Biochemist: The target is a bacterial MPN domain-containing protein: MSIMRLPSGLRVGVQLVRQGKAKYGISITNPGEVLKLLVCLQKQDREHFLTIHLDSRNQILGMETVSIGSLNYSIVHPRECFKASLLLNAASMILVHNHPSGSLEPSEEDVSLTKRMIQAGRLLGIEVLDHVIISGDGYMSFKEKQMMSA

The starting design is a 90-residue minibinder: GEEDEDFDEEEAEKDQEEFRRKFREIIAKLRRIRRNKLGGGYKKLSKAFIELILKIIDLVVEVIDDNDPEKLKKLLGKLEKLAKKLAKAS

Predicted complex (target, then binder):
């Protein structure tokens, strides 16, 4: 089960909501911990977009794969991202996706999505803490680069 | 710039702030209801409650994508209707 959780973190949507329980000792306080949790994304040959949903103590309530293979606005959209957070009664969220190319540079679409998510989070009371890009070269954090303004 | 345009921008900002305040009140109510149901686990989320959540997110998207004062007033009306439905769901 623990092996399936790490690689199957890509399938955490509604079923983790049914469990309703944060894992003990699994919290996220910096983007390096996001990379350690999701090291499997470094080797994926397709883009994956995920949301990590956290309680008020930054413990993981669940993760949801929002998209595989496409990061356009019709699929990766606040409606799909915040659904899990509201069902889990999360306090905050982290956005994560990978670049199979190895690049850590955010696209204009990544920046635009992040801005919309921050704005929606302010209204919904679910803080978007960071957007982390993962590649074979490591990670890039919007928060570390001071790109979380919206 | 015209003074009427400046006043219209100030009124739009006030309408946006009032919408956000009312919306936060409704979200706080939603999260309190959700917390009460979580006291017994996730097993009691109804289809109607999930549909309400989705409608609230759709409304948020309309608000962040549009800053038109007339649309904000319409969205405030939709928000009040959702608040009544939320009260029934509790």
């Amino acid at each position: 089960m623990s092996i399936m959780r790490l690689p199957s973190g890509l399938r955490v949507g509604v079923q983790l909501v049914r469990q309703g329980k944060a894992k003990y000792g699994i919290s996220i306080t910096n983007p390096g911990e996001v990379l350690k949790l999701l090291v499997c994304l470094q080797k994926q040959d397709r883009e994956h977009f995920l949301t990590i949903h956290l309680d008020s103590r930054n413990q993981i309530l669940g993760m949801e794969t929002v998209s595989i293979g496409s990061l356009n606005y019709s699929i990766v959209h606040p409606r799909e991202c915040f659904k899990a957070s509201l069902l889990l009664n999360a306090a905050s969220m982290i956005l994560v996706h990978n670049h199979p190319s190895g690049s850590l540079e955010p696209s204009e679409e990544d920046v635009s999505l992040t801005k919309r998510m921050i704005q929606a989070g302010r209204l919904l009371g679910i803080e978007v803490l960071d957007h982390v890009i993962i590649s074979g070269d490591g990670y890039m954090s919007f928060k570390e680069k001071q790109m979380m303004s919206a | 710039g015209e003074e009427d345009e400046d006043f219209d921008e100030e009124e739009a900002e006030k309408d946006q702030e009032e919408f956000r305040r009312k919306f936060r009140e409704i979200i706080a109510k939603l999260r309190r209801i959700r917390r009460n149901k979580l006291g017994g686990g996730y097993k009691k989320l109804s289809k109607a409650f999930i549909e309400l959540i989705l409608k609230i997110i759709d409304l948020v998207v309309e608000v962040i994508d549009d800053n038109d004062p007339e649309k904000l007033k319409k969205l405030l009306g939709k928000l009040e209707k959702l608040a009544k439905k939320l009260a029934k769901a509790s």

Where do they meet?

Structural biologist: Every structure and outcome here is computed, with no binding measurements involved. The site is largely helical. Binder helix 2 lays I50, I53 and I57 against a hydrophobic patch formed by target F82, L86 and L87, and V60 against another formed by target A120, L123 and L124. Binder D58 and D65 form salt bridges with target R79 and R116, respectively. Helix 1 also covers the second patch and hydrogen-bonds to the target backbone. Each design is compared with the reference, meaning the best one so far, and mutations always refer to the binder.

Biochemist: I57V: keep or toss, binding-wise?

Structural biologist: Toss; predicted binding worsens. In helix 2, I57 rests against target R79, F82 and L86. Valine, one carbon smaller, reaches only R79, which suggests that it leaves the hydrophobic patch underfilled.

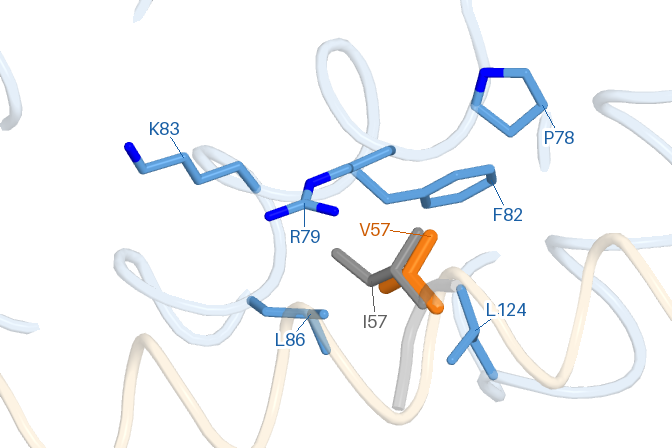
I57V near target R79, F82 and L86, with the old side chain gray, the new one orange and target residues blue. Only one of the repeated predictions is pictured each time, with dashes for its possible hydrogen bonds; the text goes by what most predictions agree on, which may be fewer bonds.

Biochemist: Might the L45H design be expected to bind more poorly?

Structural biologist: No; it is predicted to bind better, and becomes the reference. This loop leucine only grazes target L87, and histidine has no stable contact. Elsewhere, binder F49 settles against target L87 while binder R34 leaves target N89, so the benefit may be indirect.

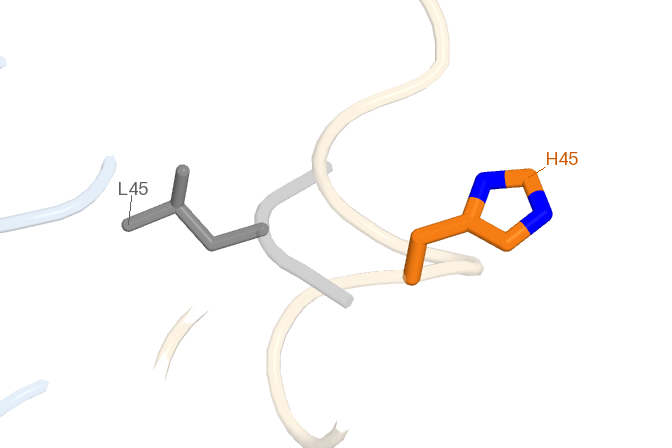
L45H, with the old binder laid onto the new pose and no target residue close enough to draw.

Biochemist: How do K43Y, I53V and V61R together change affinity?

Structural biologist: They are predicted to lower it. Loop position 43 stays off the target, and V53 still meets target L86. V61 sits against target H77 and P78, whereas arginine merely brushes target R116, and the binder shifts. A positive charge beside that arginine could be unfavorable, though this combination cannot establish the cause.

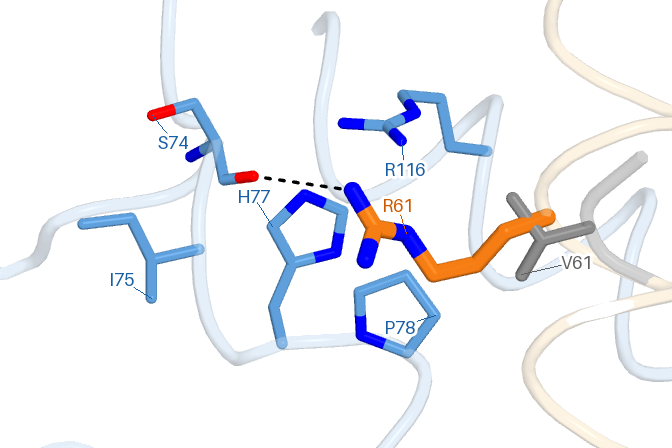
V61R with target H77, P78 and R116.

Biochemist: Does L38I tend to improve or spoil binding?

Structural biologist: It seems to do neither in the predictions, so the reference stands. Neither side chain at this helix 1 position holds a steady contact. Binder F49 loses its packing against target L87 at no apparent cost.

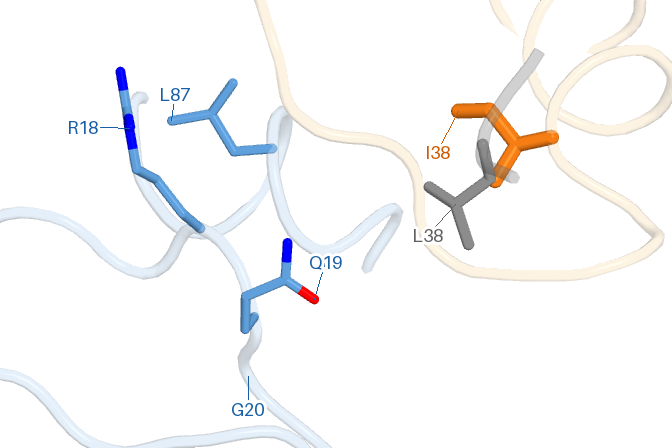
L38I with target R18, Q19, G20 and L87.

Biochemist: Do R24M, I53V, I57V and I64L confer improved recognition of the target?

Structural biologist: No, predicted recognition is far worse. In helix 1, M24 gives up the arginine's contacts with target R122 and L123. In helix 2, V53 retains target L86, but V57 again loses target F82 and L86, and L64 loses target R116 while keeping Q119 and A120. Thinner packing in several places may add up.

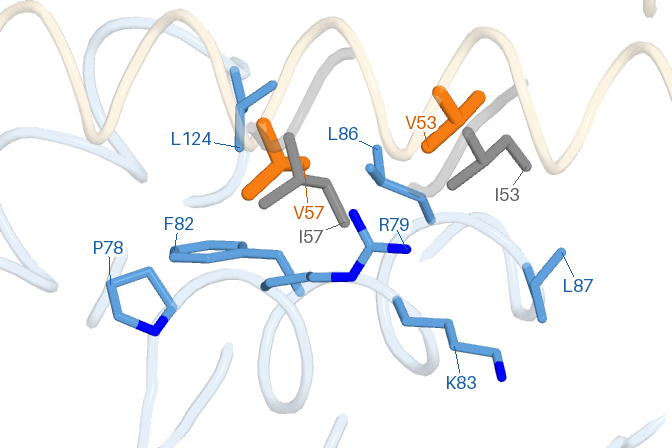
I57V and I53V with target R79, F82, L86 and L87.

Biochemist: How does a design with R24K, L54F, I57M and V60A fare against the reference?

Structural biologist: Far worse, with no reliable bound arrangement predicted. The original residues span both patches: L54 and I57 lie along the target helix bearing R79, while R24 and V60 meet target L123. Without a trustworthy pose, there are no new contacts to explain the loss.

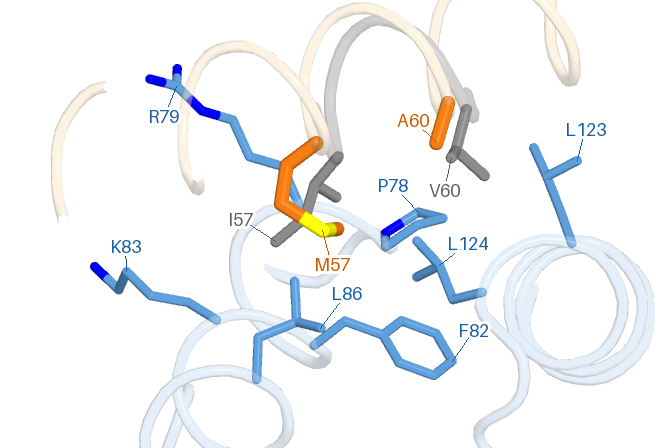
I57M and V60A with target R79, F82, L86, L123 and L124.

Biochemist: I27V, R35K, L54Y and V63I: keep or toss?

Structural biologist: Toss; modelled binding worsens. Shortening I27 in helix 1 trades packing against target L124 for a glancing touch on L123. Tyrosine at 54 retains target K83 but loses R79. Position 35 still skims target N89, and 63 still meets target L123, so the losses at 27 and 54 are the likelier causes.

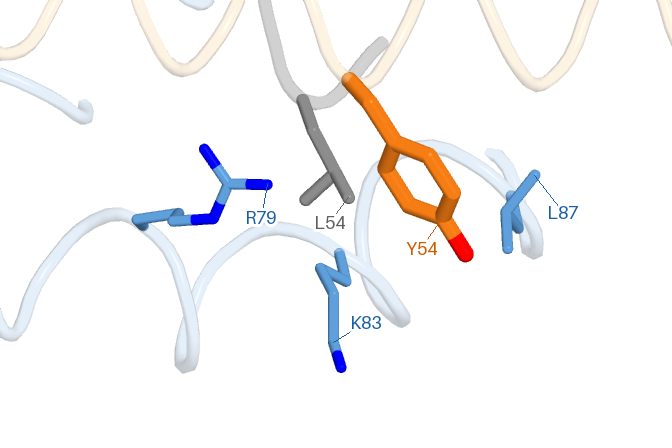
L54Y with target R79, K83 and L87.

Biochemist: Might Y42L be expected to bind more poorly?

Structural biologist: No; similar binding is expected, and the mutation is not carried forward. This loop residue exchanges target R18 for target L87. Leucine suits that hydrophobic neighbor, but one contact may simply offset the other.

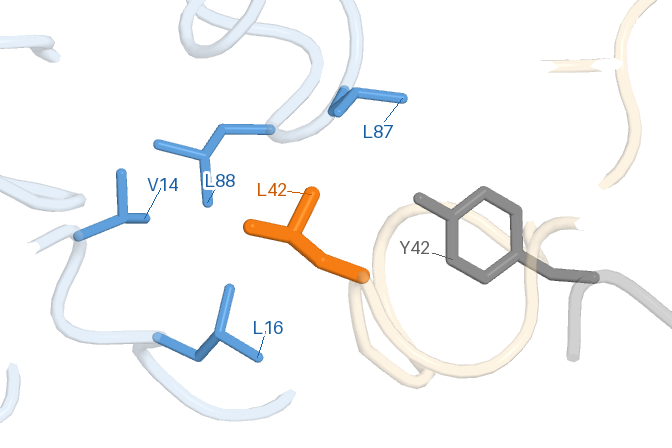
Y42L with target V14, L16, L87 and L88, the old binder laid onto the new pose.

Biochemist: How do R34N, L54M and V61L change affinity?

Structural biologist: They raise predicted affinity, and all three enter the reference. N34 loses the arginine's hydrogen bond to the backbone of target L87, M54 keeps target R79 and K83, and position 61 moves from target H77 and P78 to P78 and R79. The binder repositions, bringing its R31 against target L86 and its I57 against target K83. The larger leucine may help seat helix 2, but its effect is not isolated.

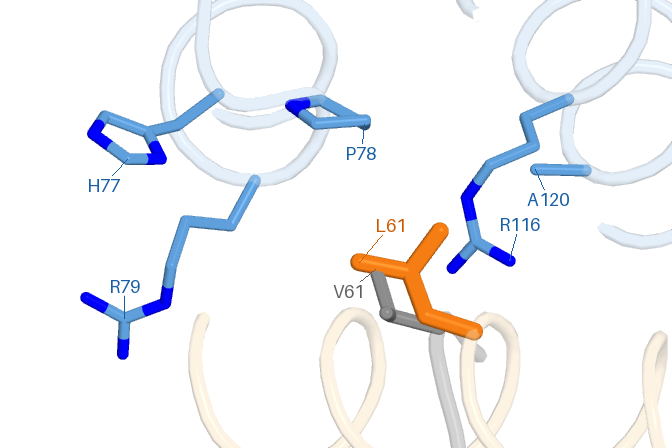
V61L with target H77, P78 and R79.

Biochemist: Do K37I, Y42A, M54L and V63Y tend to improve or spoil binding?

Structural biologist: They tend to improve it in the predictions, making this the reference. Positions 37 and 42 have no steady contact before or after. The restored L54 keeps target R79 and K83, and Y63 meets target L123 as valine does, perhaps with a broader face. Binder F23 gains target L123 and L124, and binder N34 hydrogen-bonds to the backbone of target L86, although binder R24 and R31 give up some contacts. The gain belongs to the set as a whole.

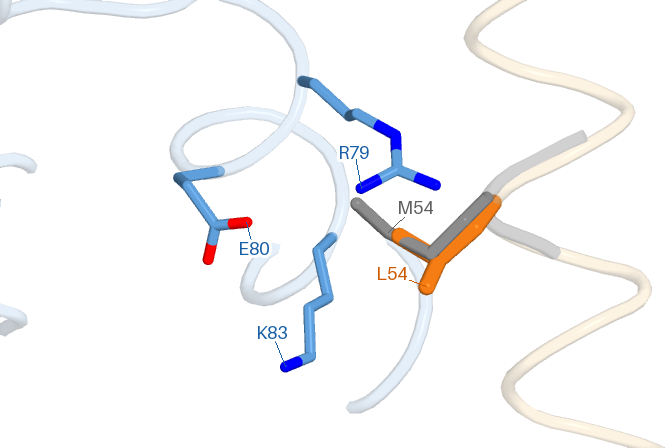
M54L with target R79, E80 and K83.

Biochemist: Does I27H confer improved recognition?

Structural biologist: No, computed recognition worsens. Isoleucine lies against target L124, whereas histidine turns to target L86. Despite some new contacts along helix 1, binder F23 loses target L123, and binder R31 loses its hydrogen bond to the backbone of target G125. A polar ring probably suits this leucine patch less well than an aliphatic side chain.

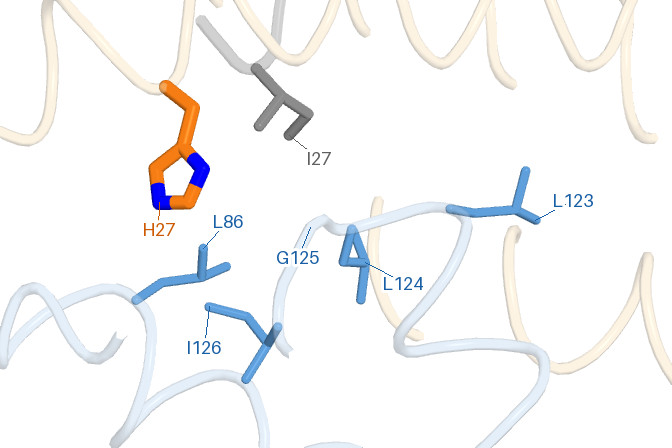
I27H with target L86, L123, L124 and G125.

Biochemist: How does the combination E9P, A12V, G40S and I64L fare?

Structural biologist: About equally in the predictions, so the reference stays. Positions 9 and 12 in helix 1 and 40 in the loop remain off the interface. L64 keeps target Q119 and A120 and swaps R116 for L123, suggesting that either hydrophobic isomer can serve here.

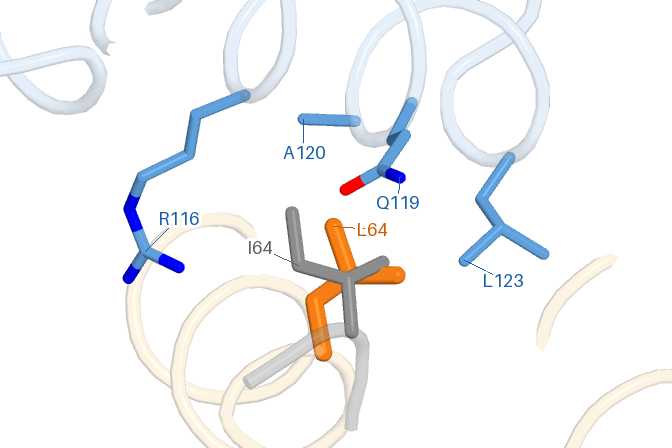
I64L with target R116, Q119, A120 and L123.

Biochemist: R24M, I53V and V60A: keep or toss?

Structural biologist: Either; predicted binding is unaffected, and the reference is unchanged. R24 has no stable contact to lose in this reference. V53 keeps target L86 but loses L87, which binder F49 picks up, and A60 still reaches target L123 and L124. Both patches remain covered, which may explain the tolerance.

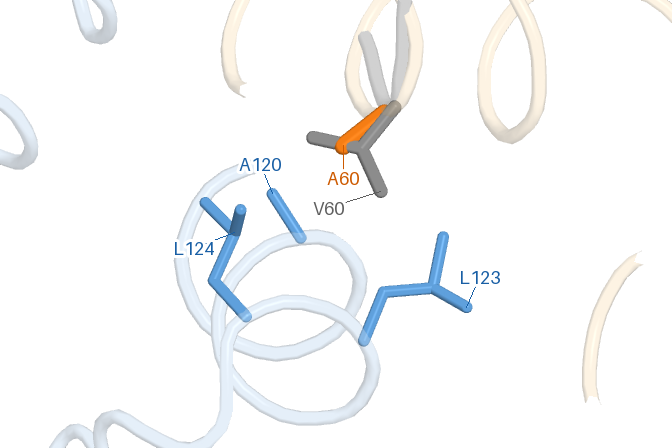
V60A with target A120, L123 and L124.

Biochemist: Might L30Y, L38K, D58E and L61D make for poorer binding?

Structural biologist: Yes, poorer binding is expected. Y30 turns a faint contact with target L86 into packing and a backbone hydrogen bond. D61 keeps target P78 and adds a hydrogen bond to H77 and a salt bridge to R116, but leaves R79. E58 loses the salt bridge to target R79, and K38 loses a light touch around target L87. The new polar bonds may not repay the loosened hold on R79 and the cost of stripping water from a carboxylate.

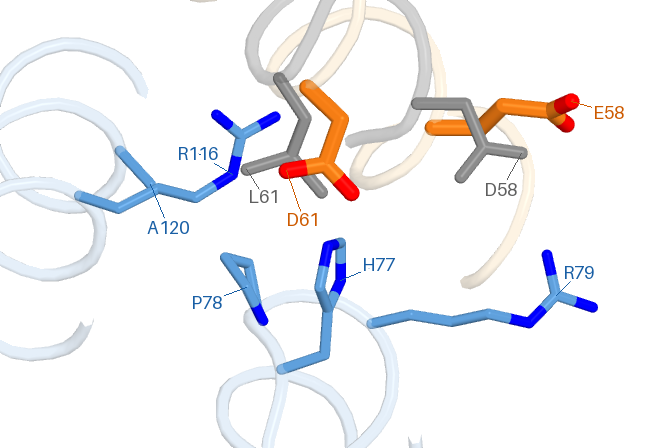
L61D and D58E with target H77, P78, R79 and R116.

Biochemist: How does L38I change affinity in the current reference?

Structural biologist: It probably leaves predicted affinity unchanged, so leucine stays. Both isomers only skim target L87, L88 and N89, and such a peripheral position seems indifferent to where the side chain branches.

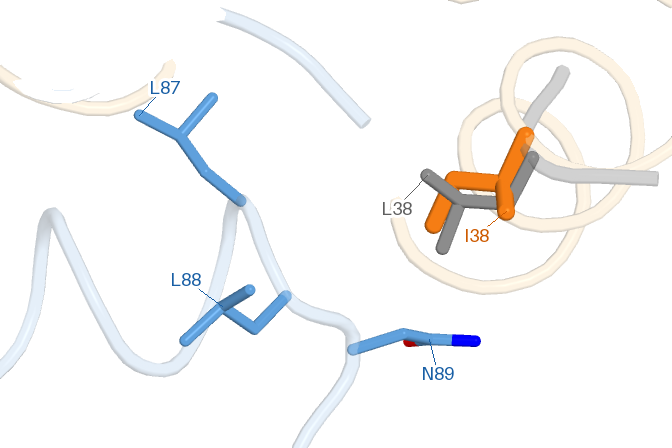
L38I with target L87, L88 and N89.

Biochemist: Do R20H, L38N, I56T and V60T tend to improve or spoil binding?

Structural biologist: They tend to spoil it, as modelled. In helix 1, H20 retains little of the arginine's packing against target L123, while N38 gains a hydrogen bond to the backbone of target L87. Position 56 still grazes target L124, and T60 keeps target L123 and L124 and adds A120. Hydroxyl groups beside this hydrophobic patch may be costly, as may the reduced cover from position 20.

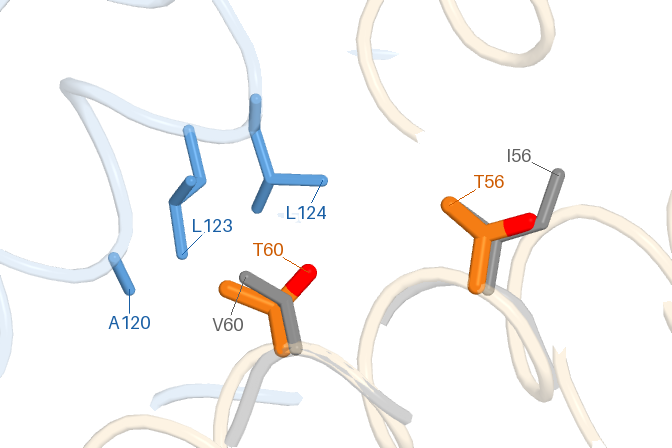
V60T and I56T with target A120, L123 and L124.

Biochemist: Do R31Q, L38A, H45Q and D58Y confer improved recognition?

Structural biologist: No, recognition is predicted to worsen. R31 in helix 1 hydrogen-bonds to target N89 and the backbones of A90 and G125, while the shorter glutamine hardly reaches those loops. Y58 forfeits the salt bridge to target R79. Position 38 remains marginal, and Q45 keeps target L87 and adds a bond to its backbone. The lost polar anchors plausibly outweigh that addition.

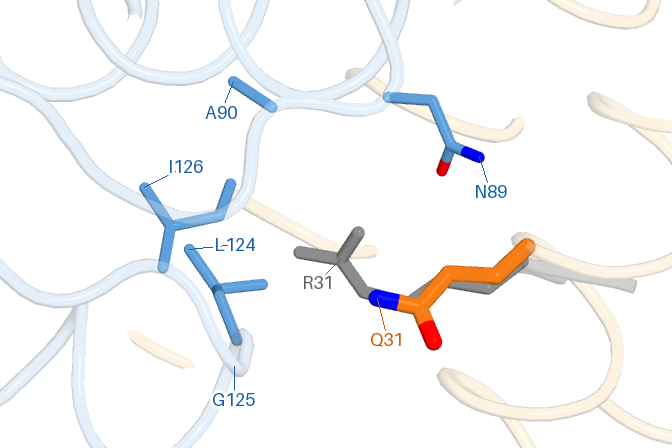
R31Q with target N89, A90, L124 and G125.

Biochemist: How does a design with I57V, V60A and K78E fare?

Structural biologist: About equally by prediction, so it is not adopted. V57 loses target K83 and L86 but keeps R79 and F82. A60 retains target L123 and L124, and binder position 78, in helix 3, stays clear of the target. Valine at 57 loses F82 in the earlier designs, so holding it here may be why the mutation is tolerated.

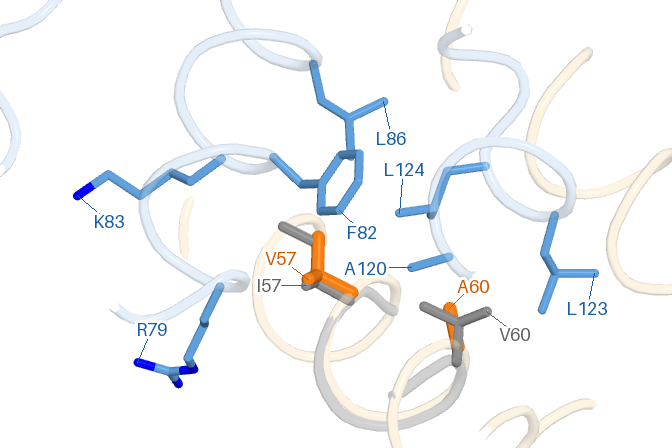
I57V and V60A with target R79, F82, L86, L123 and L124.

Biochemist: N34M, I56F and I64N: keep or toss?

Structural biologist: Toss; predicted binding is far worse. Methionine cannot reproduce the side-chain hydrogen bonds from N34 to the backbones of target L86 and L87. The polar N64 abandons the isoleucine's packing against target R116, Q119 and A120. F56 gains firmer contact with target L86 and L124, but binder F23 loses L124. The losses at 34 and 64 are plausible causes, though their shares cannot be separated.

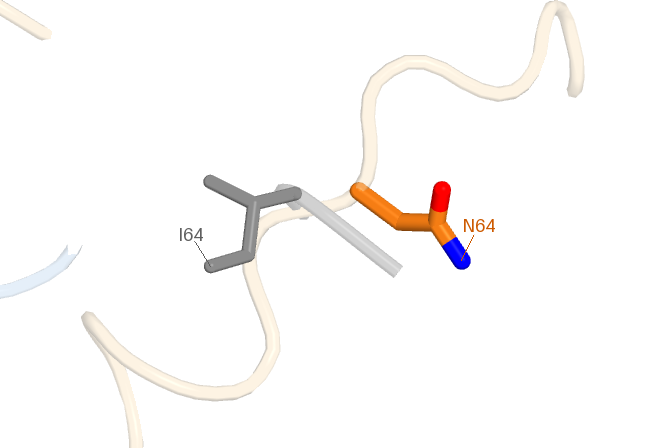
I64N, with the old binder laid onto the new pose and no target residue near enough to show.

Biochemist: Which design is best overall?

Structural biologist: The one carrying R34N, K37I, Y42A, L45H, V61L and V63Y, with position 54 back at leucine. It is predicted to bind far better than the start, and its interface is modelled with confidence.

Its sequence is: GEEDEDFDEEEAEKDQEEFRRKFREIIAKLRRINRNILGGGAKKHSKAFIELILKIIDLVLEYIDDNDPEKLKKLLGKLEKLAKKLAKAS

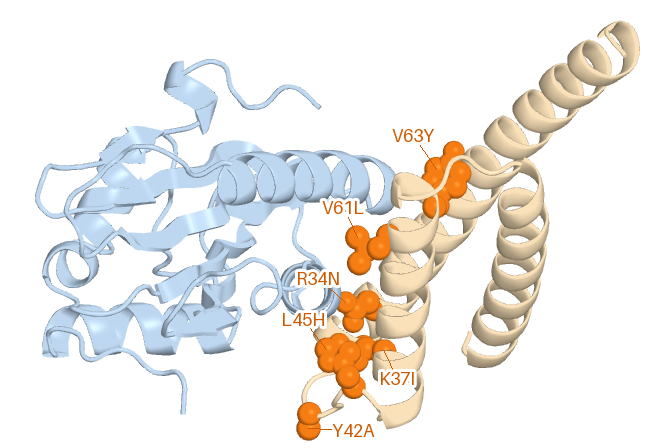
The final complex, with the target pale blue, the binder pale orange and side chains that differ from the start as orange spheres.

Biochemist: What does this target want from a binder?

Structural biologist: The predictions favor an aliphatic stripe along helix 2. Binder I53, L54, I57 and L61 cover the target helix from P78 to L87, while V60 and I64 cover the one from R116 to L124. Binder R20, F23, I27 and Y63 complete the packing around target L123 and L124. Polar anchors border this surface: a long hydrogen-bond donor at 31 for the target loops, asparagine at 34 for the backbone of target L86 and L87, and aspartates at 58 and 65 for target R79 and R116.

There is some latitude, since valine at 53, alanine at 60 and leucine at 64 can be tolerated, as can valine at 57 where it still reaches target F82. The predictions disfavor histidine at 27 and, on evidence from combined mutations only, charges at 61, aromatic rings at 54, polar residues at 60 or 64, methionine at 34, and replacing R31 or D58. They favor preserving this packing and these anchors over trading them for new hydrogen bonds.